Designing a minibinder for a HEAT repeat-containing protein

A lone histidine sits among leucines, a phenylalanine and charged side chains at a mostly helical site on a HEAT repeat-containing protein from Achromobacter sp. MFA1 R4. That protein, or possibly one domain of it, is the target of an 83-residue minibinder. All structures and outcomes here are computed predictions, and none is a laboratory measurement.

Target sequence: MANLYTKSEIERLLGSTDRSVVADALLNLCFNSDDPEWILDKCIQAIKDGGDDEIKGLAITCIGHVARMHKRIDRNRVMPILDRELDNPVLSGRAQDALDDIDQFVE

Starting binder: DKEYAKQLNQGIKTIIKMVSYLAKHIPEVDPDKLYKEIKSKKDKLMKVAKKLKSKRLYEKFKRKLEDLHLMASILISGFRASN

Predicted structure:
């Protein structure tokens, strides 16, 4: 399966109106891709475009996994996003967790 | 707390690898068996997390462990819905 999804297929699934499909696609790109910049792009897009706190929460958690797995992350792109979500009571715990992961694991 | 946090971070790294393996190989594995293994390791690490004196660290690691467990279930459900 992971090997069955191309980047193009993942991007199509991310545009679905079915939130279960979007969640599955997000987790597949997070765990299966070896392209951390692409993963980060899709996570940021999901946070910016998402009206759904569950999808945004998964994307924030995936940013933390990028930091853990790849040890590198574009702080200039991700820090404003995470700092903004610290003000969201639903997402602030996950945002702080991702910030902690960046501090701990990113070079 | 530093020793427990080290165990938890190492365990989380292992669960991340198990979830990644599930995501990559779900057509080729028994997903229920791997899910049970993920849950078993999560439950063991929850016992370690409960030993943390810092409430902030406990909540952080509890959330990470529960999210990883949920991620495994989302991946299995997505596979079954498409097959």
């Amino acid at each position: 399966m992971a090997n069955l999804y191309t980047k193009s297929e993942i991007e199509r699934l991310l545009g679905s109106t079915d939130r279960s499909v979007v969640a599955d696609a997000l987790l597949n790109l997070c765990f299966n891709s070896d392209d951390p910049e692409w993963i980060l792009d899709k996570c940021i897009q999901a946070i910016k475009d998402g009206g759904d706190d569950e999808i945004k929460g998964l994307a924030i958690t995936c940013i933390g996994h990028v930091a853990r797995m790849h040890k590198r992350i574009d702080r200039n792109r991700v820090m404003p996003i995470l700092d903004r979500e610290l003000d969201n009571p639903v997402l602030s715990g996950r945002a702080q967790d991702a910030l902690d992961d960046i501090d701990q694991f990113v070079e | 707390d530093k020793e427990y946090a080290k165990q938890l971070n190492q365990g989380i790294k292992t669960i991340i690898k198990m979830v990644s393996y599930l995501a990559k190989h779900i057509p080729e594995v028994d997903p229920d068996k791997l899910y049970k293994e993920i849950k078993s390791k999560k439950d063991k690490l929850m016992k370690v997390a409960k030993k943390l004196k810092s409430k902030r660290l406990y909540e952080k690691f509890k959330r990470k462990l529960e999210d990883l467990h949920l991620m495994a279930s989302i991946l299995i459900s997505g596979f079954r819905a498409s097959n």

The binder meets the target through its helices 1 and 3. Each trial mutates the running best, initially the starting binder, and is judged against it. Mutations are always in the binder.

Problem 1. What does alanine in place of Ser20 do to the predicted interaction?

Solution. Nothing notable, so the running best stands. This helix 1 serine touches the target's Phe31 and hydrogen-bonds to its backbone. Alanine keeps the packing without the bond, suggesting that the hydroxyl is dispensable.

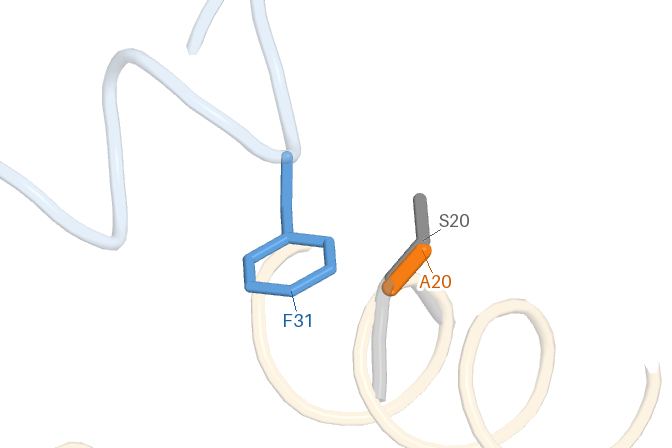
Alanine in place of binder Ser20 beside target Phe31, with the old side chain gray, the new one orange and the target blue. Throughout, dashed lines are the polar contacts of just the one model drawn; some don't hold up in repeat predictions, and the text doesn't count them.

Problem 2. What is the expected effect of serine in place of Asp67?

Solution. Binding is expected to improve greatly, and this becomes the running best. The helix 3 aspartate forms a salt bridge with the target's Arg94, whereas serine only grazes its Thr61. Binder Ile16 gains packing against target Arg68, and binder Lys24 loses packing against target Asn32. These changes do not readily explain so large a gain.

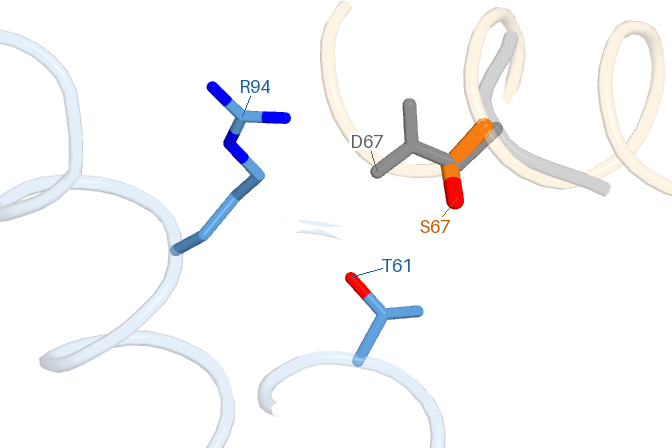
Serine in place of binder Asp67, with target Thr61 and Arg94.

Problem 3. Would leucine in place of Ile15 make the binder worse or better?

Solution. Much worse in the prediction, so it is dropped. Neither side chain keeps steady contact with the target, but neighboring Ile16 loses its hold on target Arg68. Leucine branches differently and may shift how helix 1 sits, though the contacts leave the cause open.

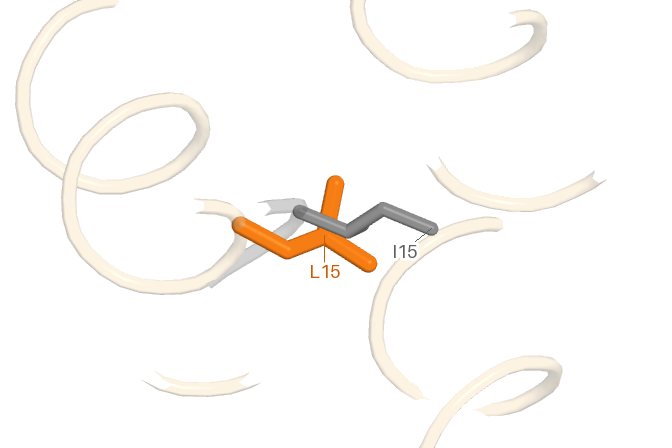
Leucine in place of binder Ile15, with no target residue near enough to draw.

Problem 4. What does arginine in place of Gly78 do to the modelled interaction?

Solution. It loosens it sharply and is not kept. Glycine in helix 3 just brushes the target's Asp24. Arginine lies against that aspartate but forms no salt bridge, despite their opposite charges. The added contact alone does not account for the loss.

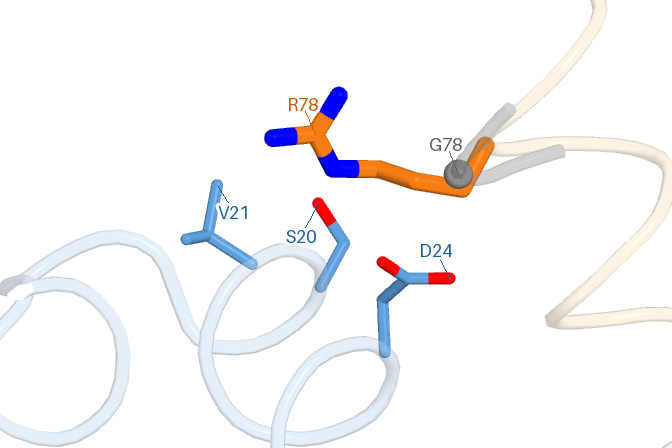
Arginine in place of binder Gly78, with target Ser20, Val21 and Asp24.

Problem 5. How should binding respond to asparagine in place of Lys13, glutamate in place of Met71 and arginine in place of Gly78?

Solution. It is expected to improve, and all three enter the running best. In helix 1, Asn13 hydrogen-bonds to target Arg68, where lysine had no steady contact. In helix 3, Met71 rested against the target's Leu27, Phe31 and Thr61; glutamate rests against Leu27, Leu58 and His65 and hydrogen-bonds to the histidine. Arg78 now forms a salt bridge with target Asp24.

Binder Asn9 and Ile12 also gain contacts with target Arg68, and Asn9 with Phe105, while binder Ala23 leaves target Phe31. No single mutation can take the credit, but the effect of Arg78 evidently depends on its context.

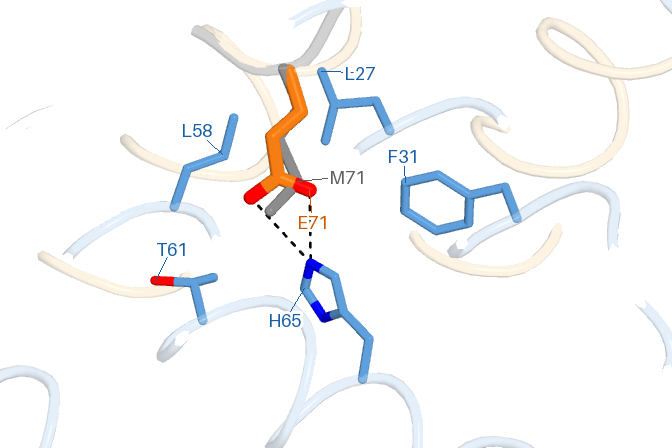
Glutamate in place of binder Met71, with target Leu27, Phe31, Leu58, Thr61 and His65.

Problem 6. On this new background, would alanine in place of Ser20 be worse or better?

Solution. Neither, in the prediction, and serine stays. Again the hydrogen bond to the backbone of target Phe31 goes while the packing survives, so either small residue seems to fit.

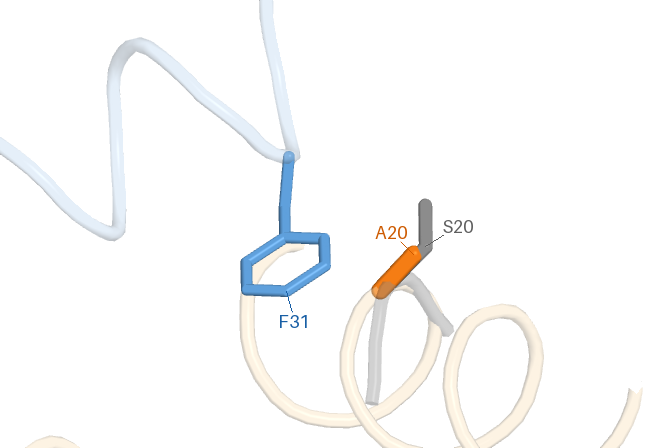
Alanine in place of binder Ser20, next to target Phe31.

Problem 7. What do leucine in place of Lys24, phenylalanine in place of Lys60 and glutamate in place of Arg78 do to the predicted interaction?

Solution. They weaken it greatly and are discarded. The binder takes a different pose. Position 24 in helix 1 trades packing and a backbone hydrogen bond with target Asn32 for contact with target Ala23. Positions 60 and 78 lose their salt bridges to target Asp100 and Asp24 and find no steady replacements. Removing positive charges that face aspartates is a plausible cause, but the mutations cannot be separated.

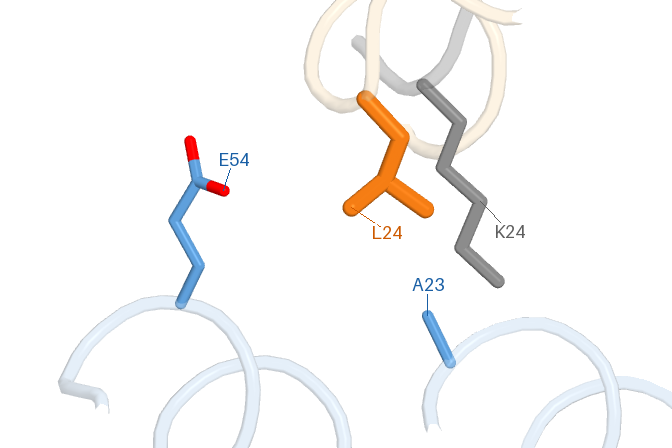
Leucine in place of binder Lys24, with target Ala23 and Glu54 and the old binder laid onto the new pose.

Problem 8. What is the expected effect of serine in place of Pro27?

Solution. Binding is expected to strengthen, giving a new running best. Proline leans on the target's Asn3, while serine only skims its Met1. With no firm contact gained, the benefit may come from within helix 1, since serine has the backbone amide hydrogen that proline lacks.

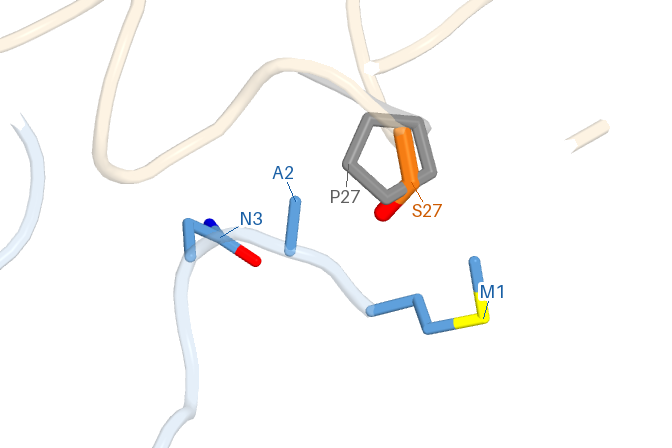
Serine in place of binder Pro27, with target Met1, Ala2 and Asn3.

Problem 9. Would aspartate in place of Ser67 now be worse or better?

Solution. Neither, by prediction, and serine remains. The salt bridge to target Arg94 returns. Binder Lys24 and Arg63 gain contact with target Ala2 and Arg94 respectively, while binder Ile74 leaves target Ala23. Serine's earlier advantage therefore seems to depend on the rest of the design.

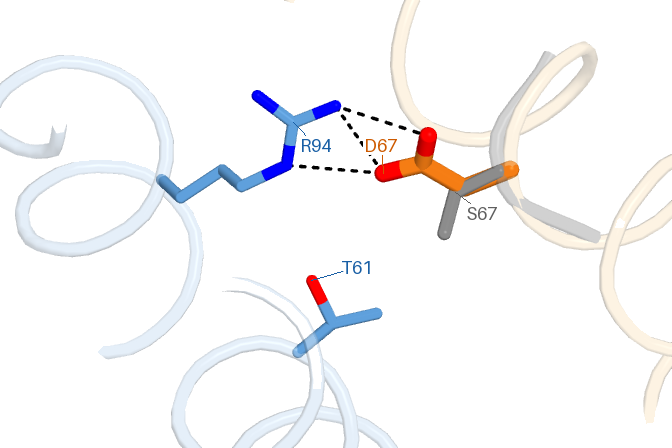
Aspartate in place of binder Ser67, with target Thr61 and Arg94.

Problem 10. What does alanine in place of Ser67 do to the computed interaction?

Solution. The interaction holds, and the running best is unchanged. Both residues make only glancing contact with target Thr61, so the hydroxyl appears to add little.

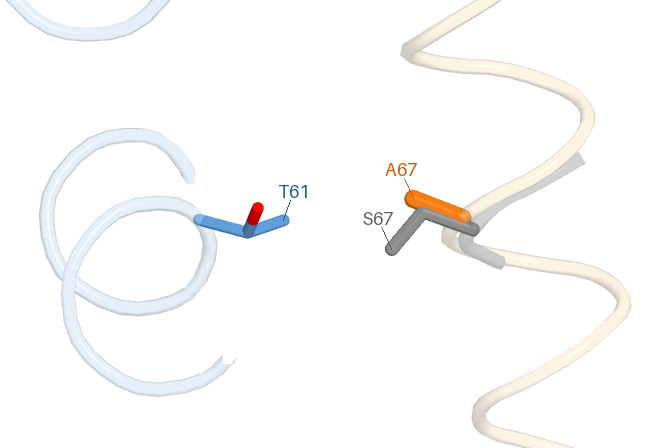
Alanine in place of binder Ser67, beside target Thr61.

Problem 11. What is the expected effect of glutamate in place of Gln7, aspartate in place of Ser67 and methionine in place of Glu71?

Solution. Binding is expected to fall steeply, and the set is dropped. Position 7 in helix 1 has no steady target contact either way. Asp67 bonds to target Thr61 and Arg94. Met71 adds packing against target Phe31 and Thr61 but loses the hydrogen bond to His65, and binder Asn9, Ile16 and Ile74 each lose a contact. Since Asp67 alone is tolerated, losing Glu71 is a reasonable suspect, though an unproven one.

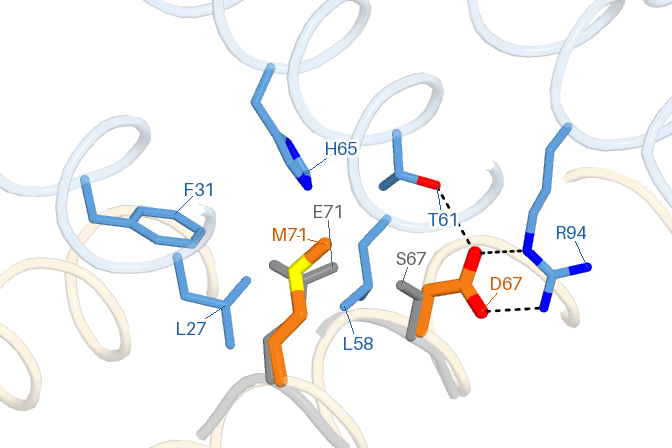
Methionine in place of binder Glu71 and aspartate in place of Ser67, with target Leu27, Phe31, Leu58, Thr61, His65 and Arg94.

Problem 12. Would proline in place of Glu71 be worse or better?

Solution. Far worse in the model, so glutamate stays. Proline touches target Leu27 and Phe31 but loses Leu58 and His65. Nearby, binder Leu68, Ile74 and Leu75 each lose a contact, and new helix 1 contacts with target Met69 and Asp34 do not compensate. Proline probably distorts helix 3 as well as removing the hydrogen bond.

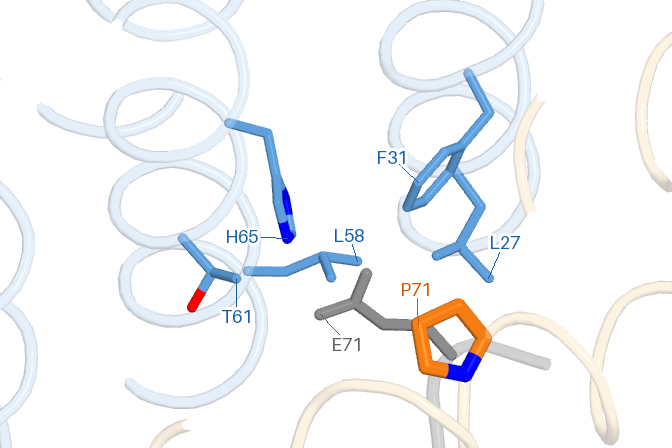
Proline in place of binder Glu71, with target Leu27, Phe31, Leu58, Thr61 and His65.

Problem 13. What does alanine in place of Arg56 do to the predicted interaction?

Solution. Very little, and the running best stands. This helix 3 position loses its salt bridge to target Asp100. Binder Lys60 pairs with the same aspartate, which may make the arginine redundant.

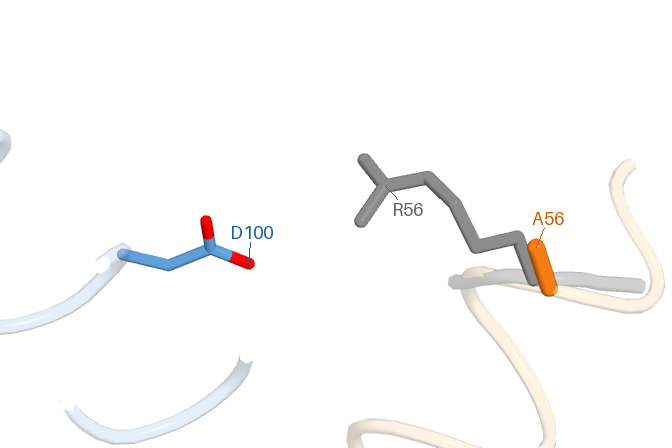
Alanine in place of binder Arg56, with target Asp100.

Problem 14. What is the expected effect of methionine in place of Asn13?

Solution. No real change is expected, and asparagine is retained. Its hydrogen bond to target Arg68 gives way to packing against Arg68 and Met69, apparently an even trade.

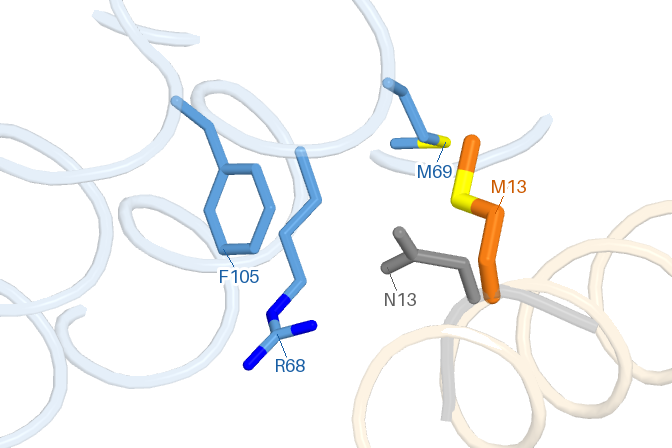
Methionine in place of binder Asn13, with target Arg68, Met69 and Phe105.

Problem 15. Would alanine in place of Arg63, asparagine in place of Leu68 and alanine in place of Glu71 be worse or better?

Solution. Much worse by prediction, and none is kept. The complex cannot be modelled reliably, so the new contacts are unknown. In the running best, Arg63 lies against target Gly93 and pairs with Asp97, while Leu68 and Glu71 both hold target His65. Any of these helix 3 losses could contribute.

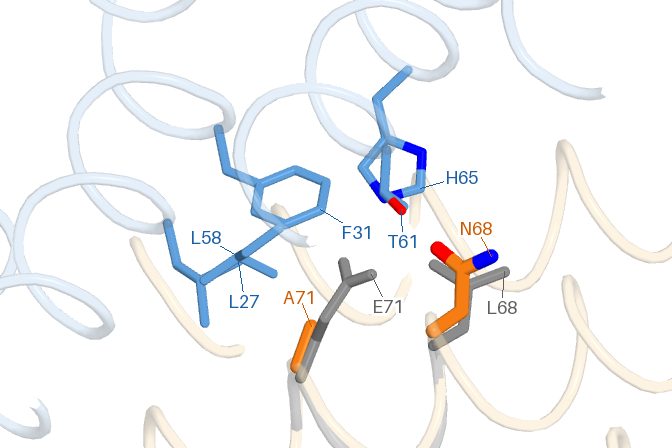
Alanine in place of binder Glu71 and asparagine in place of Leu68, laid onto the earlier pose with target Leu27, Phe31, Leu58, Thr61 and His65.

Problem 16. What does glutamate in place of Arg63 do to the modelled interaction?

Solution. It weakens it severely and is rejected. No dependable pose emerges. The likely reason is that charge reversal replaces the salt bridge to target Asp97 with repulsion.

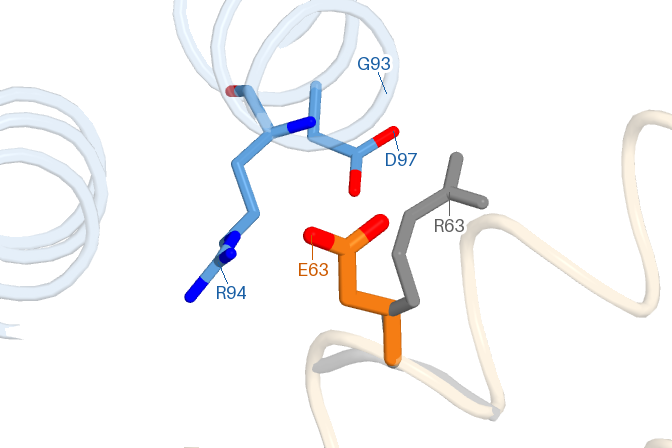
Glutamate in place of binder Arg63, laid onto the earlier pose with target Gly93, Arg94 and Asp97.

Problem 17. What is the expected effect of lysine in place of Ala23?

Solution. Binding is expected to drop sharply, so alanine stays. This helix 1 residue comes close enough for a backbone hydrogen bond to target Asn32. With lysine, the binder's placement becomes uncertain, perhaps because a long, charged side chain has no room there.

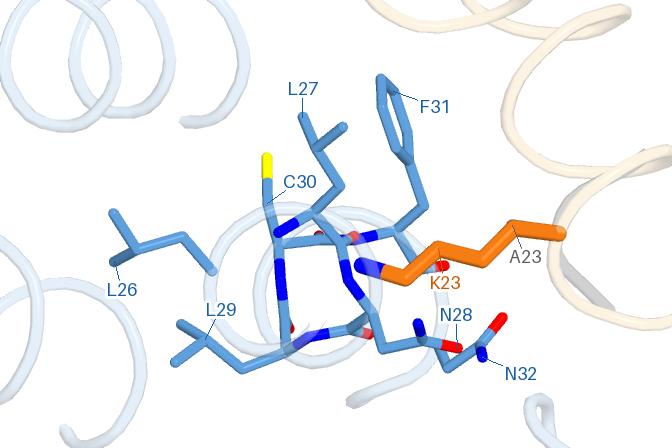
Lysine in place of binder Ala23, laid onto the earlier pose with target residues Leu26 through Asn32.

The overall best is the design from trial 8, carrying Asn13, Ser27, Ser67, Glu71 and Arg78. Its interface is modelled with confidence, and it is predicted to bind far better than the starting binder.

Final binder: DKEYAKQLNQGINTIIKMVSYLAKHISEVDPDKLYKEIKSKKDKLMKVAKKLKSKRLYEKFKRKLESLHLEASILISRFRASN

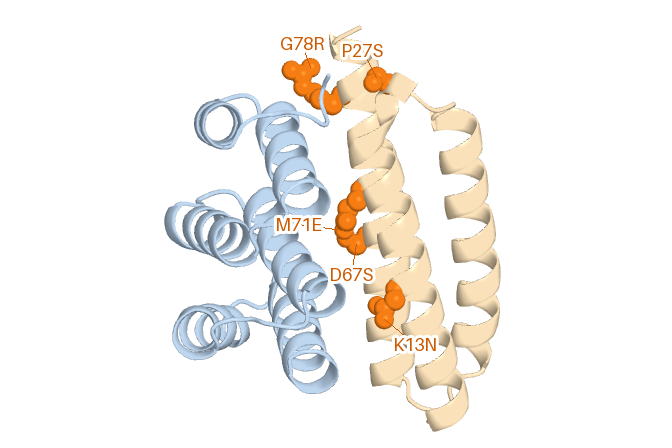
The final complex, with the target pale blue, the binder pale orange and the side chains that differ from the start as orange spheres.

On helix 3, the predictions favor Arg63 facing target Asp97, and Glu71 hydrogen-bonding to target His65, with nonpolar Leu68, Ile74 and Leu75 covering the target's His65 and Leu27. Binder Lys60 and Lys64 meet target Asp100 and Asp101, though neither is tested alone. Arg78 beside target Asp24 suits only some backgrounds. In the best design, position 56 can spare its charge, and position 67 accepts serine, alanine or aspartate.

On helix 1, the predictions favor Asn9, Ile12 and Ile16 around target Arg68, with asparagine or methionine at 13. Val19 and a small residue at 20 sit against target Phe31, and Ala23 lies close to target Asn32. Serine is preferred to proline at 27, and isoleucine to leucine at 15, even without steady target contact. The predictions argue against negative charge at 63, proline at 71 and lysine at 23, and against assuming that another salt bridge means tighter binding.